# Side-chain changes in a nanobody against a UPF0102 protein

The starting design is a 116-residue nanobody modelled against UPF0102 protein SAMN05443377_101215, from Propionibacteriaceae.

Target sequence: MATVSTVVTGRMGEDAAVGYLRGLGWQILARNWRCPAGELDVIAREPGGGHDDTVVFVEVKLRTGVGFGDPLEAITAAKMRHLRRCAASWLAANGPVSAIRIDAIGITKLPGRMPLMRHVRGLT

Starting nanobody: QLQLVESGGGLVQAGGSMRLSCAASGSISGYSMGWHRQAPGKQRELVAAIIGEVLHYDDSVKGRFTISRDNTKNTVYLQMNSLKVEDTAVYYCARFRSPRGPLAYWGQGTQVTVSS

Co-folded model of the target and the binder:
């Protein structure tokens, strides 16, 4: 029997994001990858469809209420700088790639409704 | 091996509605399910999915399409409302697999044609 908690809810959000990305045909390279500048939630490879693949760094945010509006509003300029620094660390450790991108996945859970996921490709 | 059979497609006038069904030969309980479509000359794209308990819709169909499932009948549905000509495509049901092996089991597809 599973016990639902705040930690389990966060894990469920990331698991759903990973499942979604796999449903798109992406390969998951890493989860919760840490570096001195912070942590990358999901690192994946998007197939290029006849071109080189893209390594995509995916930030996952979960919102469980109606406050604060869009769950992706939490991705500030400061957060973007940290994500870019951490992505650079990953690239240094794993070698050069043809293309990179930073994406966000927001999950909104409203009371009495199934959670809804939104994927924003290419944060600046 | 798991078999997925789509049905419910056909010709419909723009602004109309249509419900697609996907019958599975085995249990779909606990699996993520999705609907993809492929329009002429385009790549197959994810339209809607149930991933665990989480719903996803492509922006082009949000508010018009609803995905649902009936685990007792091993069936997944796609309710399509306010249909547009650009919704014309072959619609495929998929069951997403674990990270090892093929990414999904696919059905053979059902044609949806929306006329103006």
């Amino acid at each position: 029997m599973a016990t639902v908690s705040t930690v389990v809810t966060g894990r469920m959000g990331e698991d759903a994001a990973v499942g979604y990305l796999r449903g798109l045909g992406w390969q998951i390279l890493a989860r919760n990858w840490r570096c001195p500048a912070g942590e990358l939630d999901v690192i994946a490879r998007e197939p290029g469809g006849g071109h080189d693949d893209t390594v995509v760094f995916v930030e996952v945010k979960l919102r469980t209420g109606v406050g604060f509006g869009d769950p992706l509003e939490a991705i500030t300029a400061a957060k973007m700088r940290h994500l870019r620094r951490c992505a650079a660390s990953w690239l240094a450790a794993n070698g050069p790639v043809s293309a990179i991108r930073i994406d966000a996945i927001g999950i909104t859970k409203l009371p009495g409704r199934m959670p809804l996921m939104r994927h924003v490709r290419g944060l600046t | 091996q798991l078999q997925l059979v789509e049905s419910g497609g056909g010709l419909v006038q723009a602004g109309g509605s249509m419900r697609l069904s996907c019958a599975a030969s085995g249990s779909i309980s606990g699996y993520s399910m999705g609907w993809h479509r492929q329009a002429p000359g385009k790549q197959r794209e994810l339209v809607a999915a149930i991933i665990g308990e989480v719903l996803h819709y492509d922006d082009s169909v949000k508010g018009r399409f609803t995905i649902s499932r009936d685990n007792t009948k091993n069936t997944v549905y796609l309710q399509m409302n306010s249909l547009k000509v650009e919704d014309t495509a072959v619609y495929y049901c998929a069951r997403f697999r674990s990270p090892r092996g093929p990414l999904a089991y696919w059905g053979q597809g059902t044609q949806v044609t929306v006329s103006s």

All structures here are computed rather than measured, as is each verdict on whether a change strengthens, weakens or preserves binding. Residues are numbered sequentially along each chain, not by an antibody scheme.

The nanobody sits across a target helix and a nearby stretch of loop and strand. In its CDR2, I51 lies against helix residues A16, G19 and Y20, while V54 bridges target A16, P115 and M117. Binder L55 rests on target M114 and pairs its backbone with those of P115 and M117. Binder H56 meets target Y20, and binder Y57 meets target L116.

Around the end of the helix, framework residue L46 covers target Y20 and L24. From CDR3, F96, P99 and L103 touch target G23, R22 and G25, respectively.

Each trial makes a change to the parent, meaning the best design so far, and is compared with it.

## Trial 1: L55E

With L55E in place, the binder is predicted to underperform the parent. The CDR2 leucine lies against target M114, where the two backbones pair. With glutamate, the complex cannot be modelled reliably. A charged carboxylate is probably a poor partner for the nonpolar methionine, and L55 stays.

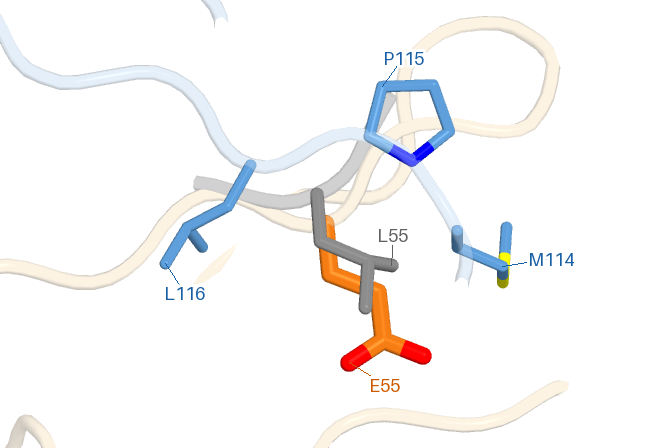
L55E laid onto the parent's pose near target M114, P115 and L116, with the old side chain gray, the new one orange and target residues blue. The close-ups each come from a single predicted structure, whose polar contacts are dashed; some don't hold up in repeat predictions, and the text doesn't count them.

## Trial 2: F96D

The computed verdict on F96D is that it reduces affinity. In the parent, this CDR3 ring covers target G23, and the aspartate variant has no dependable placement. Glycine offers no side chain to balance a charge, so an acid here may lose water contacts for little return.

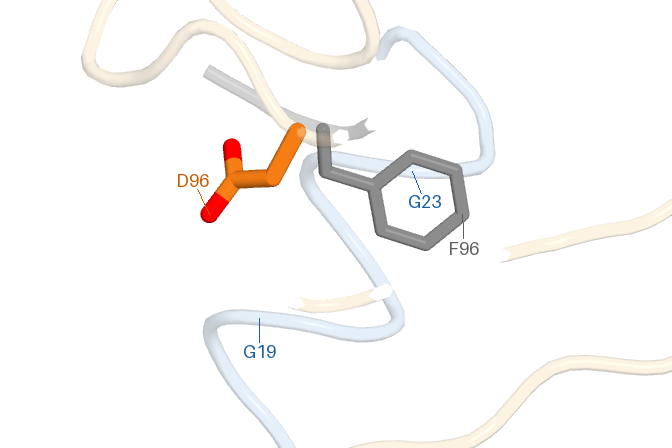
F96D overlaid on the parent's pose, with target G19 and G23.

## Trial 3: I51R

If I51R is tested, it is expected to come out behind the parent. The CDR2 isoleucine fits against target A16, G19 and Y20, a shallow, largely nonpolar face of the helix. The variant's binding mode is uncertain, but a long, charged arginine seems ill suited to that surface.

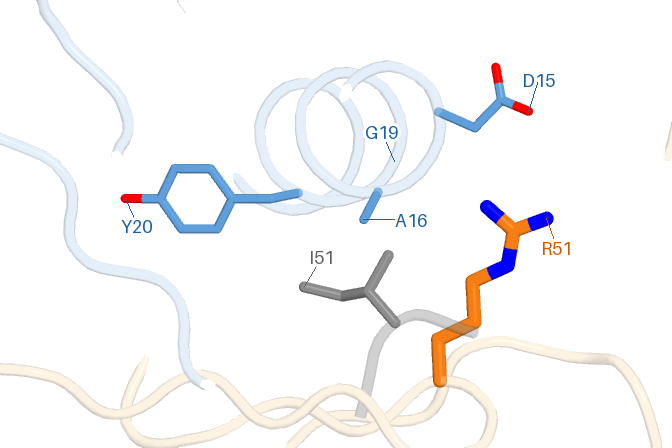
I51R laid onto the parent's pose beside target D15, A16, G19 and Y20.

## Trial 4: V54I

With V54I, the binder appears to match the parent in predicted affinity. Isoleucine keeps this CDR2 position's contacts with target A16, P115 and M117 and also reaches I107 on a strand. The hydrophobic site seems to accept an extra carbon without rewarding it, so the parent keeps valine.

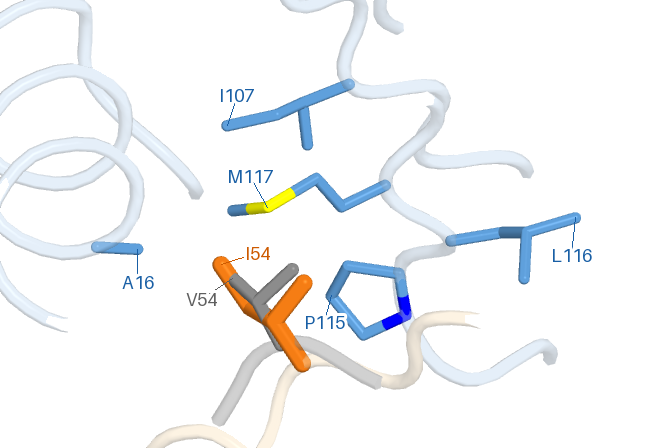
V54I among target A16, I107, P115, L116 and M117.

## Trial 5: F96Y

F96Y is predicted to be affinity-reducing. Tyrosine adds only a hydroxyl to the ring that lies over target G23, yet the modelled binder no longer settles convincingly on the target. Either the extra length or the polarity could be responsible.

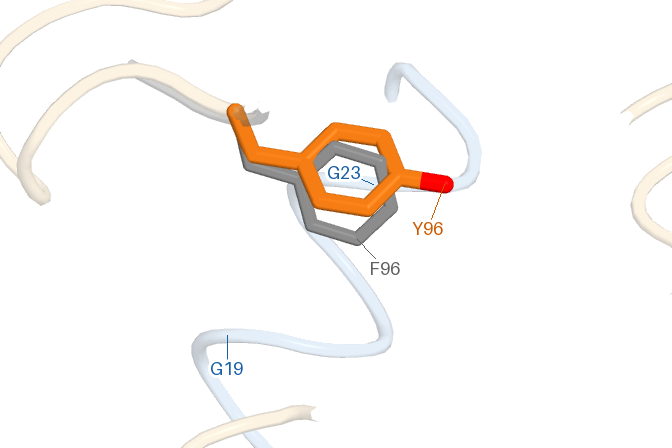
F96Y superimposed on the parent's pose near target G19 and G23.

## Trial 6: E53F

In a test, E53F would be expected to trail the parent. This CDR2 glutamate only grazes target M12, M114 and P115. Phenylalanine might look like a natural partner for those nonpolar residues, but no trustworthy arrangement emerges with it. Such faint original contacts do not explain the loss.

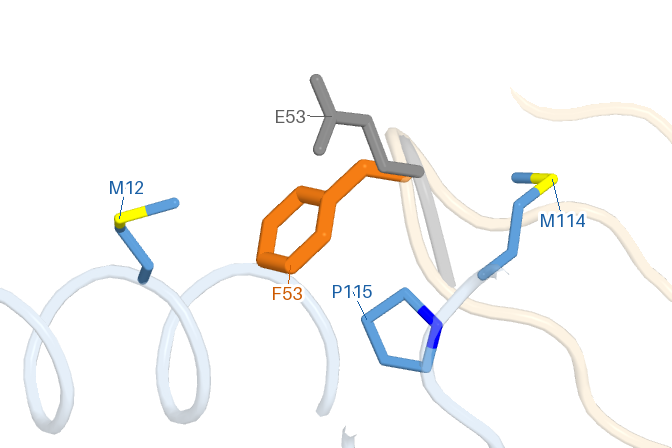
E53F with target M12, M114 and P115.

## Trial 7: V54W

Carrying V54W, the binder is predicted to bind less well than the parent. Valine sits between target A16, P115 and M117, whereas the tryptophan variant cannot be placed with confidence. Since isoleucine is tolerated, a reasonable inference is that the much larger indole exceeds the available room.

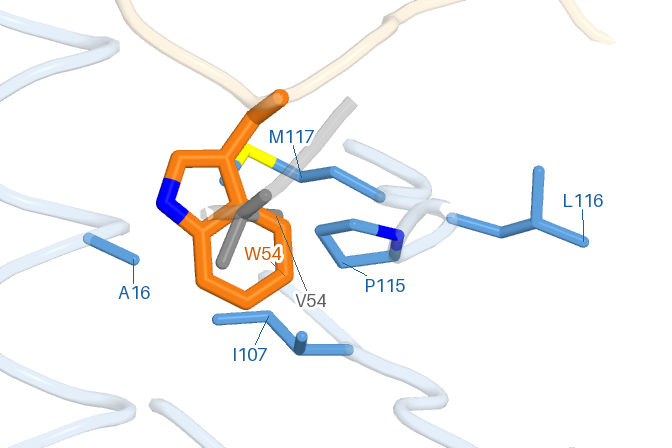
V54W beside target A16, I107, P115, L116 and M117.

## Trial 8: F96A

The prediction for F96A is enhanced affinity. Alanine gives up the ring's contact with target G23 and makes no lasting contact of its own. Elsewhere in CDR3, however, R100 now lies against target G19.

Removing bulk may let the loop settle more favorably. That would fit the earlier results, since tyrosine keeps the bulk and aspartate trades it for a charge. F96A is carried forward into the new parent.

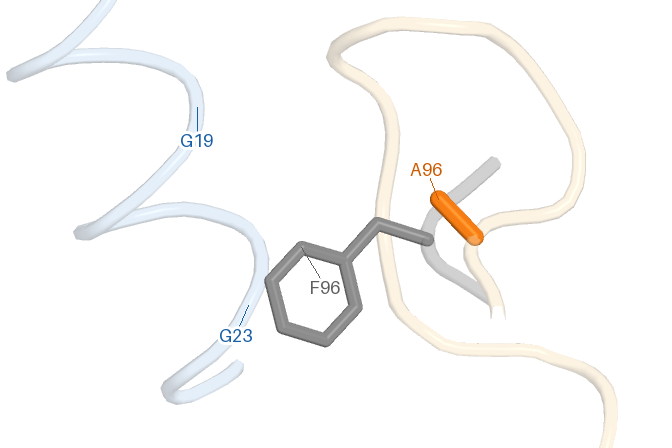
F96A with target G19 and G23.

## Trial 9: P102L

If tested, P102L is expected to fall far behind the new parent. The CDR3 proline only brushes target R22, and the leucine variant has no well-defined position on the target. That light contact hardly accounts for so large a loss. Proline restricts the backbone, so its value may lie in shaping the loop.

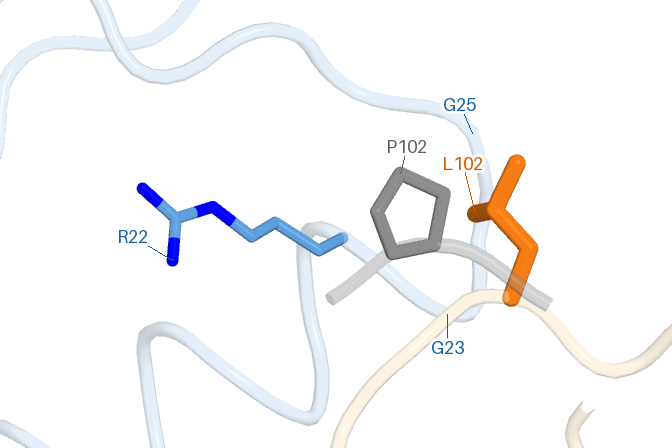
P102L near target R22, G23 and G25.

## Trial 10: L55I

With L55I in place, the binder is predicted to underperform the parent by a wide margin. Leucine's contact with target M114 and its backbone hydrogen bonds to P115 and M117 give way to an uncertain complex.

Isoleucine is just as nonpolar, but it branches closer to the backbone and may disturb that pairing. Together with L55E, this suggests that the position depends on leucine's shape as well as its hydrophobicity.

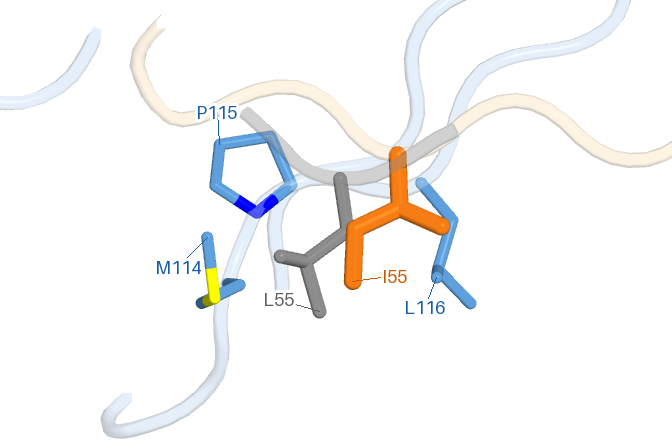
L55I beside target M114, P115 and L116.

## Trial 11: E53D

E53D is computed to lower affinity. In this parent, the glutamate makes only glancing contact with target M114 and P115. Aspartate keeps the charge on a shorter side chain, and its model is unreliable. The contacts again offer no explanation, though negative charge alone is apparently not enough.

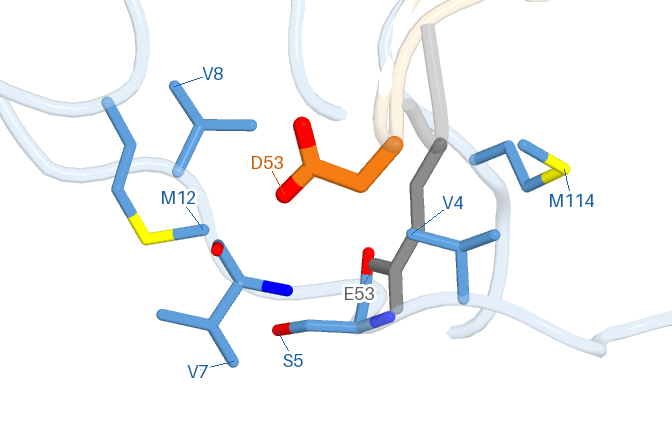
E53D with target V4, S5, V7, V8, M12 and M114.

## Trial 12: I51W

Put to the test, I51W is expected to finish far behind the parent. Isoleucine lies snugly on target A16, G19 and Y20, and no credible fit is found with tryptophan. As arginine also loses here, the helix probably approaches too closely for a large side chain, whether charged or aromatic.

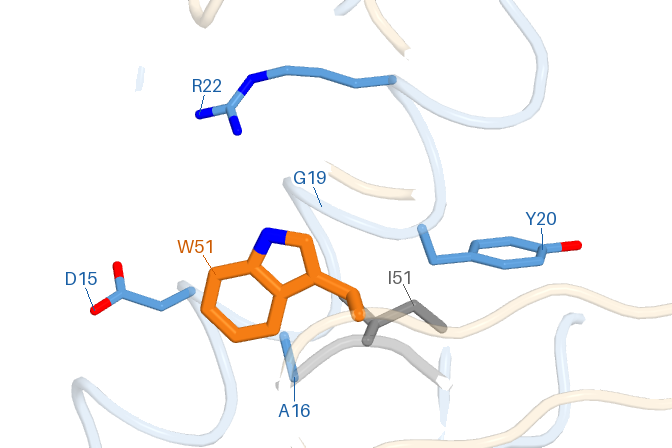
I51W near target D15, A16, G19, Y20 and R22.

## Trial 13: H56W

With H56W, predicted binding falls short of the parent's. In the parent, this CDR2 histidine touches target Y20 and hydrogen-bonds to the backbone of M117. Tryptophan keeps the Y20 contact and leans against M117 without that bond.

The effects spread further. Binder R100 gains a backbone hydrogen bond to target R22 but leaves G19, and binder L46 loses target Y20 and L24. The bulky indole may shift the interface enough to cost more than it adds.

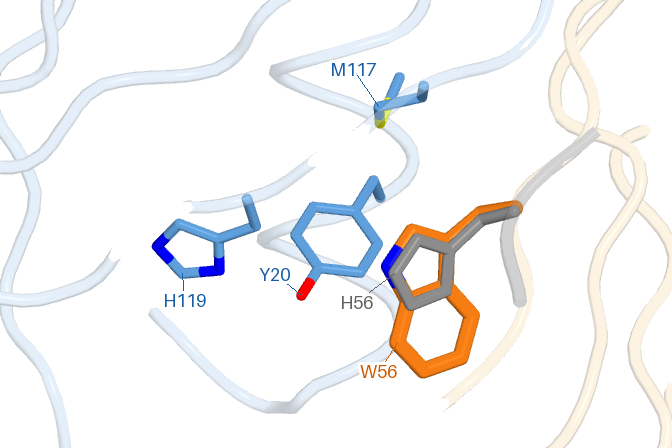
H56W with target Y20, M117 and H119.

## Trial 14: G101Q

The computed verdict on G101Q is a large drop in affinity. This CDR3 glycine scarcely meets target R22, and with glutamine the binder's placement becomes doubtful. Direct contacts do not account for the result. Glycine can adopt backbone angles that other residues resist, and the loop may need them here.

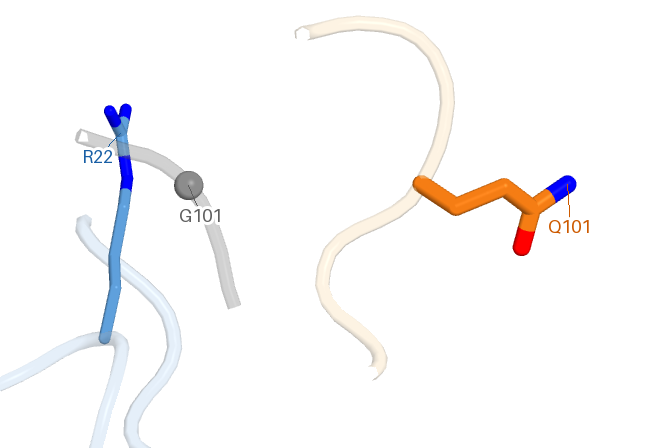
G101Q laid onto the parent's pose beside target R22.

## Trial 15: V54W

Tested alongside the retained F96A, V54W is expected to come out far behind the parent. Valine still bridges target A16, P115 and M117, and tryptophan again yields no reliable complex. The change in CDR3 does not appear to relieve the likely crowding at this CDR2 site.

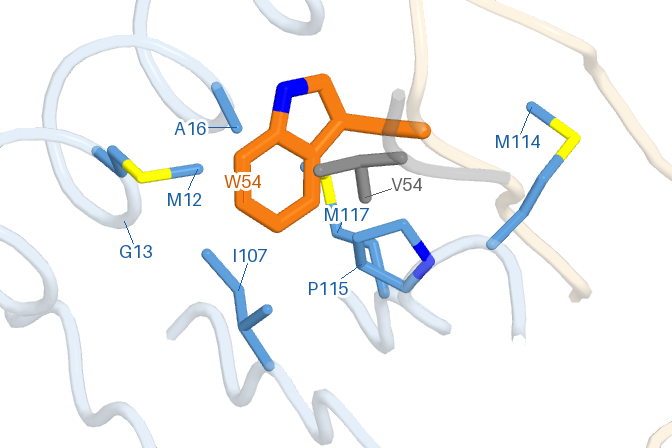
V54W with target M12, G13, A16, I107, M114, P115 and M117.

## Trial 16: H56Y

With H56Y in place, the binder is predicted to outbind the parent. Tyrosine stays against target Y20, although histidine's hydrogen bond to the M117 backbone is gone.

Its six-membered ring may pack better with the target's aromatic side chain while remaining small enough to avoid the loss of framework contacts seen with tryptophan. H56Y joins F96A in the parent.

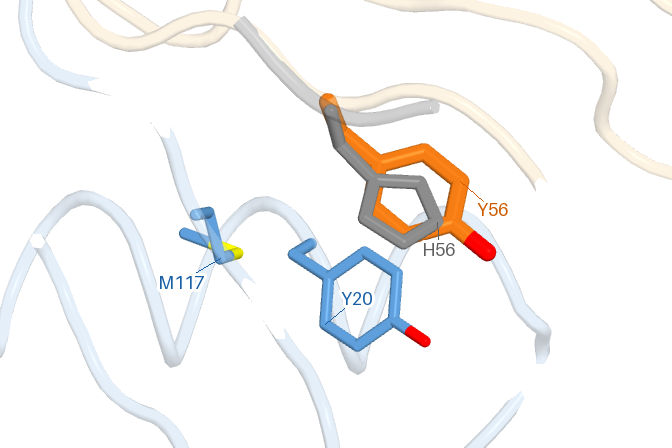
H56Y beside target Y20 and M117.

## Trial 17: R100Y

R100Y is predicted to be strongly affinity-enhancing. In the current parent, this CDR3 arginine engages the target through a backbone hydrogen bond to R22. Tyrosine preserves that bond and adds packing against target D15 and A16.

A flat, fairly rigid ring probably covers this part of the helix better than a flexible, charged chain does. R100Y is carried forward.

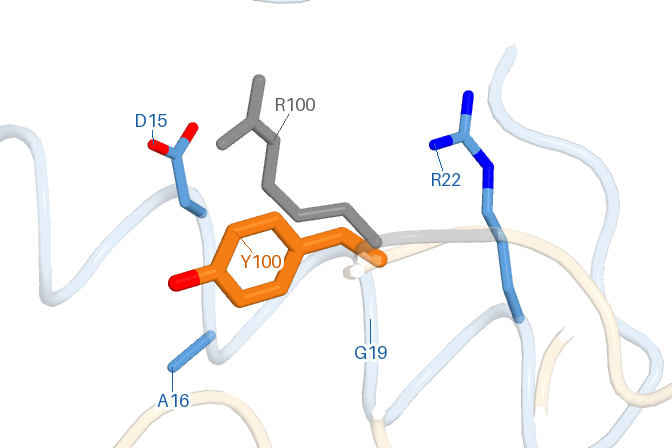
R100Y with target D15, A16, G19 and R22.

## The resulting design: F96A/H56Y/R100Y

The best design overall combines F96A/H56Y/R100Y. It is predicted to bind far better than the start, and its interface is modelled with confidence.

Final nanobody: QLQLVESGGGLVQAGGSMRLSCAASGSISGYSMGWHRQAPGKQRELVAAIIGEVLYYDDSVKGRFTISRDNTKNTVYLQMNSLKVEDTAVYYCARARSPYGPLAYWGQGTQVTVSS

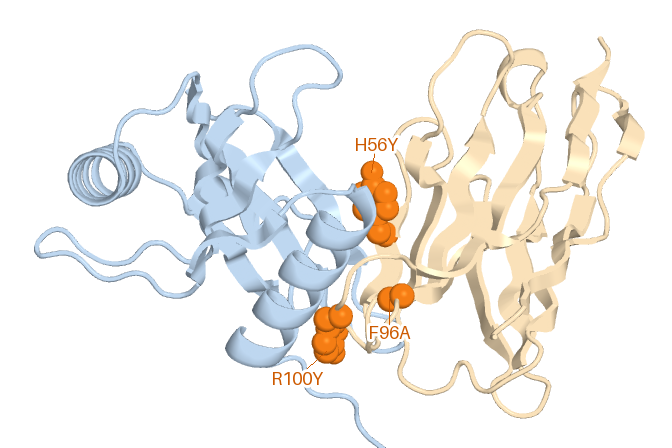
The whole final complex, with the target pale blue, the binder pale orange and the side chains of F96A/H56Y/R100Y as orange spheres.

## What this target wants from a binder

The predictions favor a CDR2 that joins the target's helix to its neighboring loop and strand with compact, nonpolar side chains. That means isoleucine at binder position 51 over target A16, G19 and Y20, and valine or isoleucine at 54 among target A16, I107, P115 and M117. Leucine is preferred at 55, where it meets target M114 and the backbones pair, while binder Y57 rests on target L116.

Along the helix, the predictions favor tyrosine at binder position 56 against target Y20, and at 100 against target D15 and A16. Framework L46 covers target Y20 and L24. CDR3 does best with a small alanine at 96 and with G101 and P102 retained, probably for loop shape. In the final model, binder P102 lies on target R22 and binder L103 on target G23. Binder K62 sits near the like-charged target R118, a possible repulsion that no trial examines.

The changes to avoid are large side chains at binder positions 51 and 54, tryptophan at 56, glutamate or isoleucine at 55, and aspartate or an aromatic ring at 96. Light contact does not make a position free to vary, since every replacement tried at binder E53, G101 and P102 lowers predicted binding.